# Nanobody substitutions against a Natrialbaceae PD(D/E)XK endonuclease

An aspartate flanked by valines and a leucine marked the binding site on the target, a PD(D/E)XK endonuclease domain-containing protein from Natrialbaceae. Nothing here was measured: all structures and outcomes were predicted.

Target sequence: MSSGESTNEKGERNEREAANILGRVYGKGNVDKVDAYSNTDPLGFIDVLAAKDPWPVRFVQVKTNRFPPKQQLEYAATADKFDESVCPEVWVRVDREGWRFYEFVGEPGEWHCYLEMDTCDYEATVEAFREAVGFYGGGT

Starting nanobody: QVQLQESGGGLVQAGGSLRLSCVASGRDFDVKSVVWFRQAPGKERKFVAAIIVSRSIYAESVKGRFTISRDNAKNTVHLQMNSLKPEDTAVYYCHSWNSKTDQSYWGKGTQVTVSS

Co-folded model of the target and the binder:
């Protein structure tokens, strides 16, 4: 990141990186990146989704630098509407530090950080994410 | 700008059914996933249903009433909407992303209006 990159450009780069991380673990064909659309509402919960049988579908909202308490509550209300076949998550890309990965833990306003990187290295992040999510749900 | 085309919307009485279709244009465009969203007037866009490869996913508010399916021969995804309620009134959009080209495709939307 540099001082010359716009907020929109950084957000798009971070969404692309999130999709690439998911693609490395789930397979590229099993990922869908939902880009901003010129006439869409300002808030969708899903920036990137990934699905590979028999795992639950992972819905990821991408944030840059911050995930403040007010947003945590707002996103929890949306996440609480999904059933157990969907894993709502928030991935926060923190400048010069790396990714923080949050999962919804079943109550409004409650997000658990299950992986916190201390590096921006892409390959290290992919491997850490692969290890963190493993094949818990059905590793067939 | 239109690279996906929704159809099948309309006006229907509560309890009725509609079947939406999302057709990808372009001979070589292969739709691997389709996500349906809807947007009611004055509200934010909401997830409705998705089909990714063979997996179907539904928002809680539509589970048991809506069914998403793919017709690979026609490169078409359908959203069968049964037991419609006034709160299902919205513009419905389909979306797909091509990871090879990093391009997103949105339809223009199709209006569904459910009267009581």
């Amino acid at each position: 990141m540099s001082s010359g990159e716009s907020t929109n450009e950084k957000g798009e780069r971070n969404e692309r990186e999130a999709a690439n991380i998911l693609g490395r673990v789930y397979g590229k064909g099993n990922v869908d990146k939902v880009d901003a659309y010129s006439n869409t509402d300002p808030l969708g919960f899903i920036d990137v989704l990934a699905a590979k049988d028999p795992w639950p579908v992972r819905f990821v909202q991408v944030k840059t630098n911050r995930f403040p308490p007010k947003q945590q509550l707002e996103y929890a209300a949306t996440a609480d509407k999904f059933d157990e076949s969907v894993c709502p998550e928030v991935w926060v890309r923190v400048d010069r530090e790396g990714w923080r990965f949050y999962e919804f833990v079943g109550e409004p306003g409650e997000w658990h950080c299950y992986l916190e990187m201390d590096t921006c290295d892409y390959e290290a992040t992919v491997e850490a994410f692969r290890e963190a999510v493993g094949f818990y749900g059905g590793g067939t | 700008q239109v690279q996906l085309q929704e159809s099948g919307g309309g006006l229907v009485q509560a309890g009725g059914s509609l079947r939406l279709s999302c057709v990808a244009s372009g001979r070589d465009f292969d739709v691997k996933s389709v996500v349906w969203f809807r947007q009611a007037p004055g509200k934010e866009r909401k997830f409705v249903a998705a089909i990714i490869v063979s997996r179907s996913i539904y928002a809680e508010s539509v589970k048991g009433r809506f069914t998403i399916s793919r017709d690979n021969a026609k490169n078409t995804v359908h959203l069968q909407m049964n037991s419609l309620k006034p709160e299902d009134t919205a513009v419905y959009y389909c979306h797909s992303w091509n990871s090879k080209t990093d391009q997103s495709y949105w339809g223009k939307g199709t209006q569904v209006t459910v009267s009581s």

Numbering runs sequentially along each chain and follows no antibody scheme. The aspartate, target Asp32, initially met binder Ser33, His95 and Trp97. All substitutions were in the binder, and each candidate was built on the running best.

## Valine 35 to isoleucine, serine 104 to lysine

Val35 in CDR1 rested against target Leu49, while Ser104 in CDR3 hydrogen-bonded to the backbone of target Asp35. Grafting both substitutions onto the starting design loosened its predicted grip, and they were dropped. No reliable pose emerged, so crowding by the larger side chains was only a possible cause.

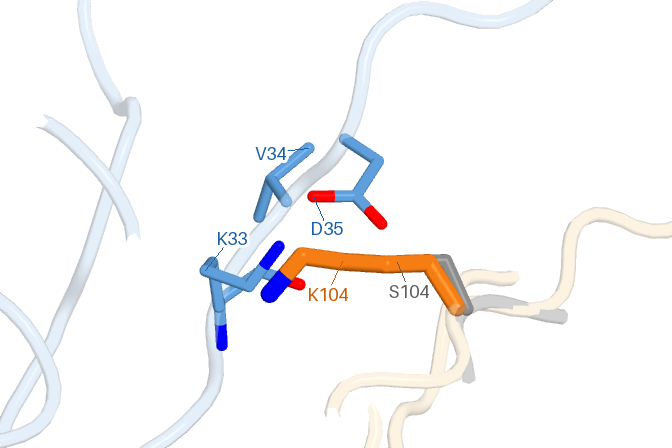
Serine 104 to lysine, overlaid on the earlier pose near target Lys33, Val34 and Asp35, with the old side chain gray, the new orange and the target blue. Here and below, any dashes link polar atoms that lie close in one sampled model; the text counts only contacts that most of the models share.

## Serine 99 to glutamine, lysine 100 to aspartate

In CDR3, Ser99 grazed target Lys28, and Lys100 had no consistent partner. Swapping in glutamine and aspartate gave a stronger predicted binder, which became the running best. Asp100 formed a salt bridge with target Lys28, while Gln99 only skimmed the surrounding surface. Reversing the charge near a lysine probably helped, although neither substitution was tested alone.

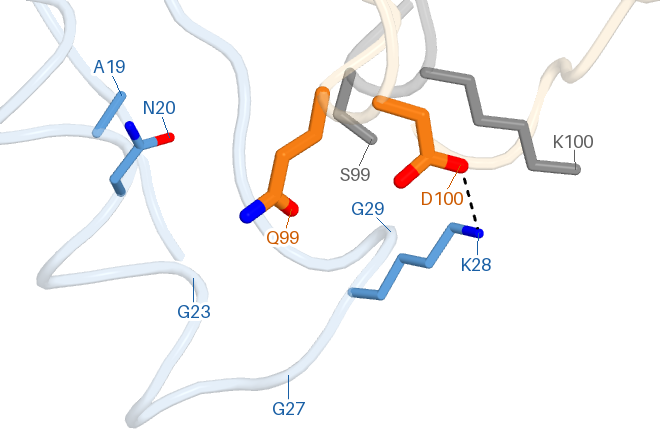
Serine 99 to glutamine and lysine 100 to aspartate, near target Gly23, Gly27, Lys28 and Gly29.

## Arginine 55 to leucine

Arg55 in CDR2 paired with target Asp53, hydrogen-bonded to the backbone of target Trp55 and lay against target Ala51 and Val57. Taken alone, the leucine variant was predicted to bind less tightly and was set aside. It could not be placed confidently, plausibly because leucine can supply neither polar interaction.

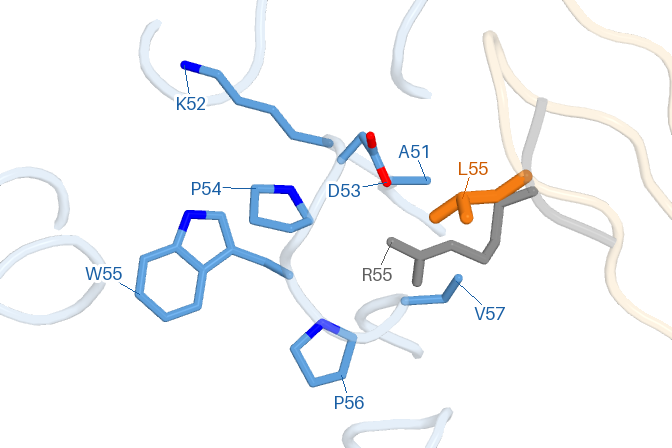
Arginine 55 to leucine, near target Ala51, Asp53, Trp55 and Val57.

## Aspartate 100 to asparagine, aspartate 102 to serine

These CDR3 aspartates formed salt bridges, Asp100 with target Lys28 and Asp102 with target Arg16 and Lys33. The computed effect on binding was strongly unfavorable, and the running best stood. There was no dependable pose, but removing both charges likely spoiled the match to this basic patch.

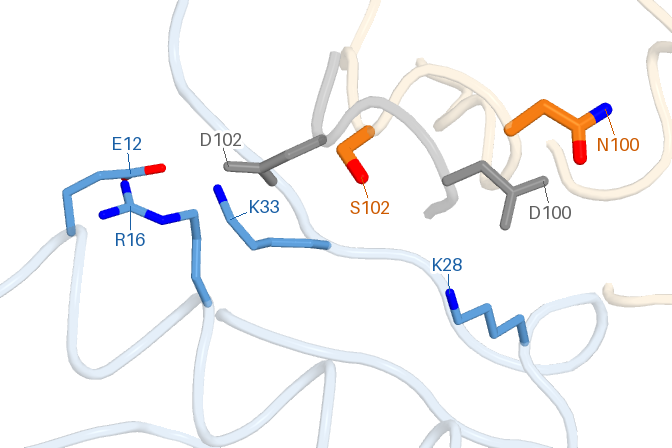
Aspartate 100 to asparagine and aspartate 102 to serine, near target Arg16, Lys28 and Lys33.

## Valine 53 to glycine

Val53 in CDR2 only brushed target Gly29 and Asn30. With glycine, the modelled hold tightened, and the substitution was carried forward. Gly53 made the same light contacts, and binder Ser104 eased away from target Asp35. The contacts did not explain the gain, though glycine may have let the loop settle more comfortably.

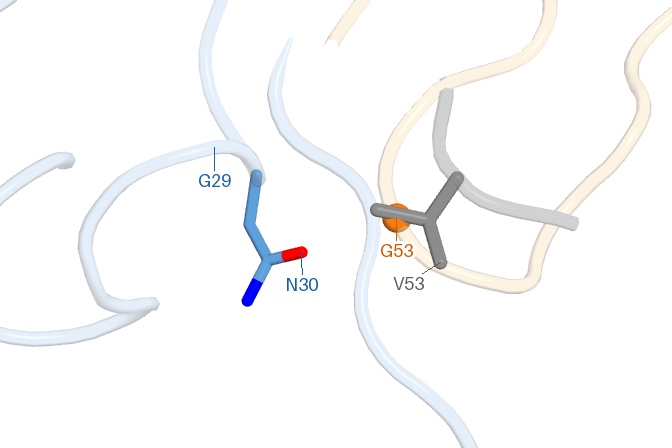
Valine 53 to glycine, beside target Gly29 and Asn30.

## Valine 35 to alanine, alanine 50 to tyrosine

Val35 now lay against target Asp32, and Ala50 in CDR2 just reached target Leu49. This candidate was expected to be far less able to bind and was discarded. Tyr50 hydrogen-bonded to target Asp32 and met target Val34, Leu43 and Leu49, while Ala35 met target Tyr37. The pose shifted, however, parting binder Phe37 from target Val34 and binder Ile57 from target Val57. The large ring may have gained its contacts at the expense of the wider fit.

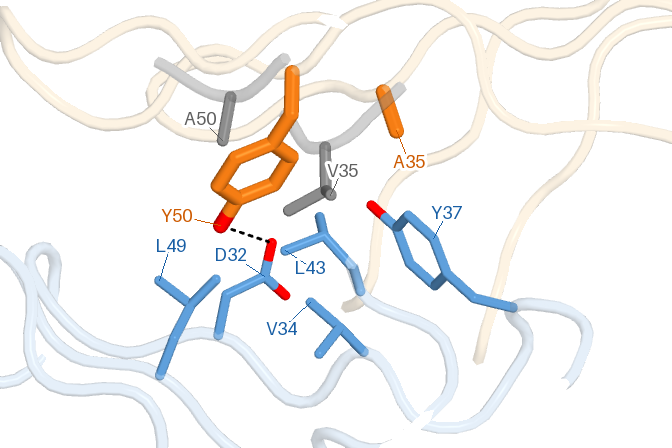
Alanine 50 to tyrosine and valine 35 to alanine, near target Asp32, Val34, Tyr37, Leu43 and Leu49.

## Valine 35 to alanine, isoleucine 52 to glycine, serine 54 to tryptophan, serine 104 to isoleucine

In CDR2, Ile52 covered target Asn30, Leu49 and Ala51, and Ser54 hydrogen-bonded to target Asp53. Val35 touched target Asp32, and Ser104 grazed target Lys33 and Asp35. Grafting on this set greatly loosened the predicted grip, so none of it was kept. No trustworthy pose resulted. Lost hydrophobic packing and added bulk could both have contributed.

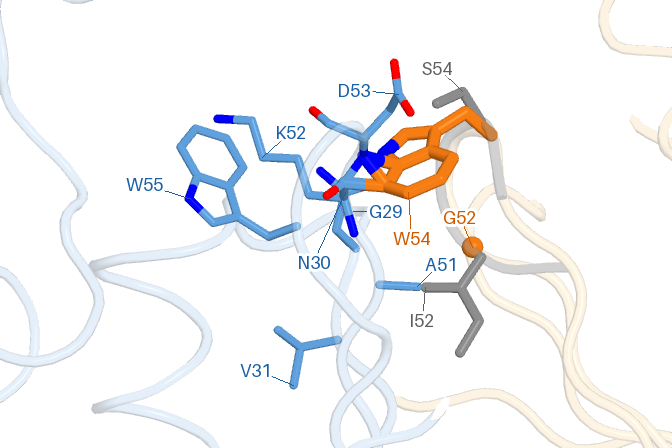
Isoleucine 52 to glycine and serine 54 to tryptophan, near target Asn30, Ala51 and Asp53.

## Lysine 32 to asparagine, serine 33 to asparagine, isoleucine 52 to leucine, serine 56 to threonine

In CDR1, Lys32 brushed target Gly29, and Ser33 hydrogen-bonded to target Asp32. Ile52 covered target Asn30, Leu49 and Ala51, while Ser56 had no lasting contact. Swapping in all four strengthened predicted binding and gave the new running best.

Asn32 and Asn33 settled against target Gly29. Asn33 kept the bond to target Asp32 and added one to the backbone of target Val31, while Leu52 extended its packing to target Ala50. Thr56 remained without a partner. Binder Trp97 gained a backbone hydrogen bond to target Asp32, although Ser54 lost its bond to target Asp53. A closer fit along the target strand was a plausible explanation, but no single substitution could be credited.

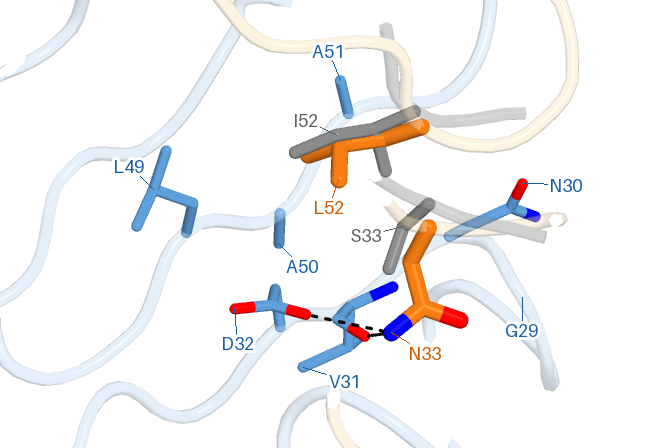
Isoleucine 52 to leucine and serine 33 to asparagine, near target Val31, Asp32, Leu49 and Ala50.

## Glycine 53 to serine, serine 96 to aspartate, aspartate 100 to asparagine, aspartate 102 to glutamate

Gly53 now shared a backbone hydrogen bond with target Gly29, Ser96 grazed target Asp32, and the two aspartates paired with target Lys28, Arg16 and Lys33. This candidate was predicted to bind far less tightly than the running best and was dropped. The pose shifted and those salt bridges vanished: Asn100 only brushed target Lys28, and Glu102 hydrogen-bonded to target Asn20. Asp96 stayed near target Asp32. The lost charge pairing probably outweighed Ser53's added contacts with target Gly29.

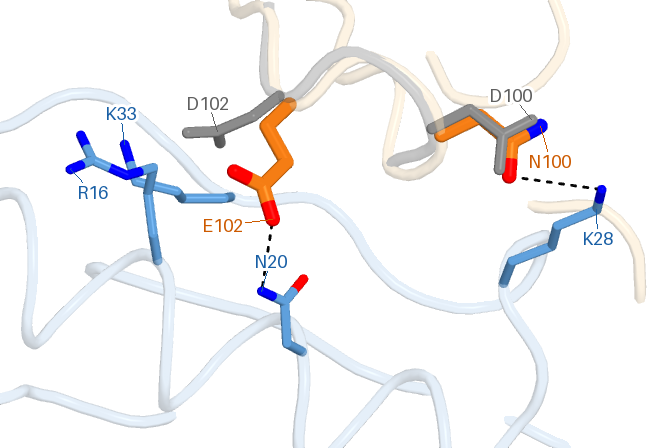
Aspartate 102 to glutamate and aspartate 100 to asparagine, near target Arg16, Asn20, Lys28 and Lys33.

## Histidine 95 to glutamine

His95 in CDR3 hydrogen-bonded to target Asp32 and leaned on target Val34. The computed verdict on binding was strongly unfavorable, so histidine stayed. No convincing pose was found. Because glutamine can also donate hydrogen bonds, the loss suggested that the ring's shape and rigidity mattered.

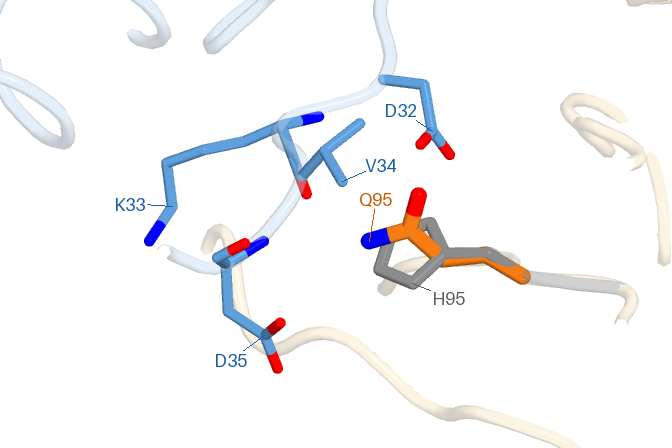
Histidine 95 to glutamine, overlaid on the earlier pose near target Asp32 and Val34.

## Serine 104 to phenylalanine

Ser104 made only glancing contact with target Lys33 and Asp35. With phenylalanine, the modelled hold loosened sharply, and serine was retained. The complex could not be modelled confidently, but this polar spot may have lacked room for an aromatic ring.

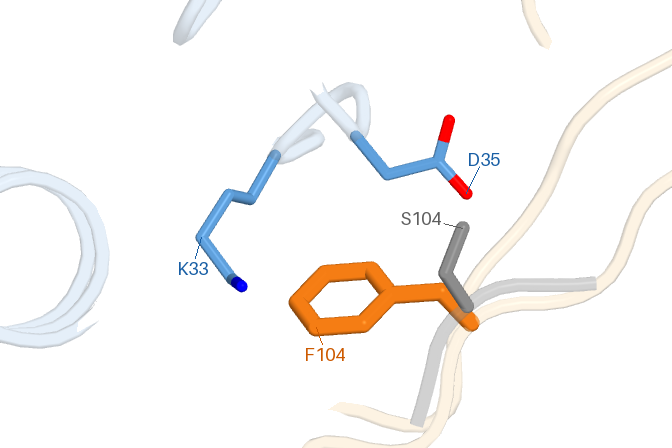
Serine 104 to phenylalanine, overlaid on the earlier pose near target Lys33 and Asp35.

## Serine 96 to aspartate

Ser96 in CDR3 lay just within reach of target Asp32. The aspartate variant was expected to be much less able to bind and was rejected. Asp96 put a negative charge beside target Asp32, and binder Asn33 lost its hydrogen bond to that residue. Repulsion between the carboxylates likely disturbed the center of the interface.

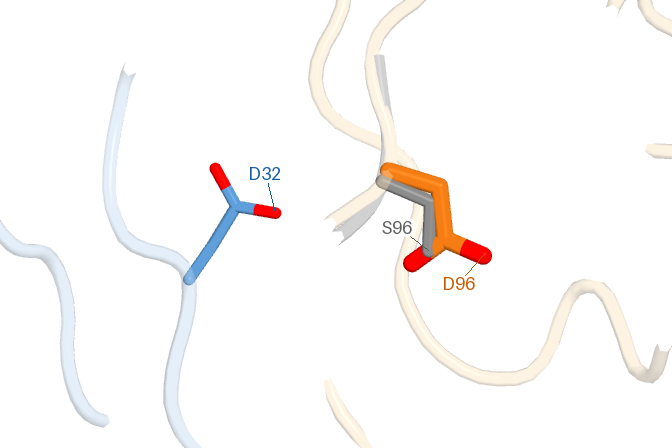
Serine 96 to aspartate, beside target Asp32.

## Alanine 50 to proline, isoleucine 57 to tyrosine, aspartate 100 to serine, serine 104 to proline

Ile57 in CDR2 rested on target Val57 and Phe59, and Asp100 paired with target Lys28. Ala50 skimmed target Leu49, as Ser104 did target Lys33 and Asp35. Grafting on these substitutions loosened the predicted grip, and the running best remained. Pro50 pressed on target Leu49, Tyr57 reached target Leu43, Phe59 and Val86, and Pro104 grazed target Asp35. Ser100 offered target Lys28 a hydrogen bond in place of the salt bridge. That exchange may have contributed, along with lost packing of framework Phe47 on target Phe59 and Trp106 on target Val34.

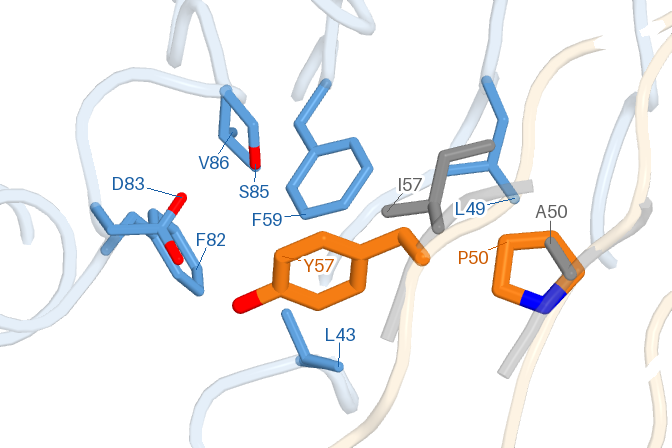
Isoleucine 57 to tyrosine and alanine 50 to proline, near target Leu43, Leu49, Phe59 and Val86.

## Arginine 55 to threonine, serine 96 to glycine, tryptophan 97 to arginine, serine 104 to aspartate

Trp97 in CDR3 spanned target Ala19, Val31, Asp32 and Lys33, and Arg55 paired with target Asp53. The serines lightly touched target Asp32, Lys33 and Asp35. Swapping in this set left a far weaker predicted binder, which was not kept. Without a reliable pose the cause was uncertain, but losing the broad tryptophan surface and the salt bridge were likely factors.

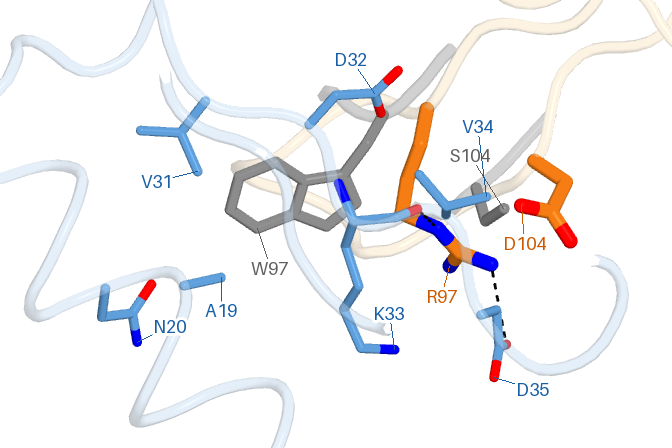
Tryptophan 97 to arginine and serine 104 to aspartate, near target Ala19, Val31, Lys33 and Asp35.

## Leucine 52 to isoleucine, isoleucine 57 to tyrosine, glutamine 99 to glutamate, aspartate 100 to glutamate

Leu52 and Ile57 covered the hydrophobic patch around target Leu49, Val57 and Phe59. Gln99 brushed target Gly23, Gly27 and Lys28, and Asp100 paired with that lysine. This candidate was predicted to bind much less tightly and was set aside. It gave no dependable pose to explain the loss, though several changes in side-chain shape may have added up.

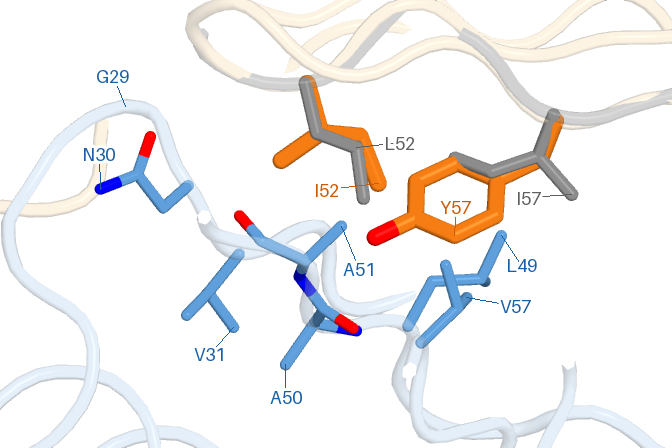
Leucine 52 to isoleucine and isoleucine 57 to tyrosine, overlaid on the earlier pose near target Asn30, Leu49 and Val57.

## The final design and what the predictions favored

The overall best carried lysine 32 to asparagine, serine 33 to asparagine, isoleucine 52 to leucine, valine 53 to glycine, serine 56 to threonine, serine 99 to glutamine and lysine 100 to aspartate. It was predicted to bind far better than the starting nanobody, with a confidently modelled interface.

Final sequence: QVQLQESGGGLVQAGGSLRLSCVASGRDFDVNNVVWFRQAPGKERKFVAAILGSRTIYAESVKGRFTISRDNAKNTVHLQMNSLKPEDTAVYYCHSWNQDTDQSYWGKGTQVTVSS

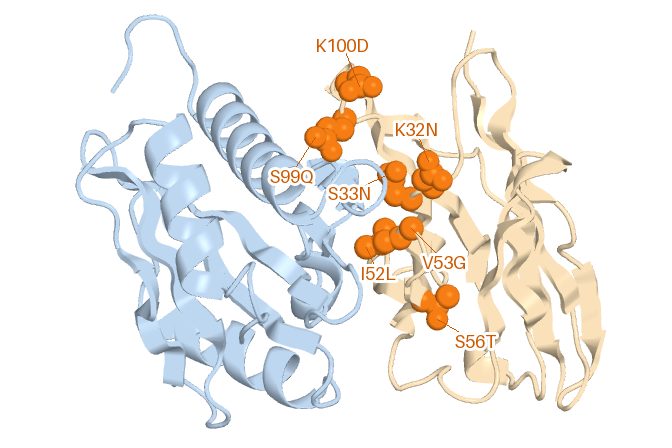
The final complex, with the target pale blue, the binder pale orange and side chains that differ from the start as orange spheres.

The predictions favored surrounding target Asp32 with hydrogen-bond donors, binder Asn33 and His95, with the broad ring of Trp97 alongside. The target's hydrophobic strands were best covered by aliphatic side chains at binder positions 35, 52 and 57 and by framework Phe37, Phe47 and Trp106. Glycine was preferred to valine at binder position 53.

Around this core, the predictions favored complementary charges: binder Arg55 for target Asp53, Asp100 for target Lys28, and Asp102 for target Arg16 and Lys33. Every candidate that replaced either aspartate fared worse, even with glutamate, although each also carried other substitutions.

The clearest things to avoid in the binder, each tested alone, were leucine at 55, glutamine at 95, aspartate at 96 and phenylalanine at 104. Tyrosines at 50 and 57 appeared only in combinations that fared worse, suggesting that new contacts were worth little when established packing was lost.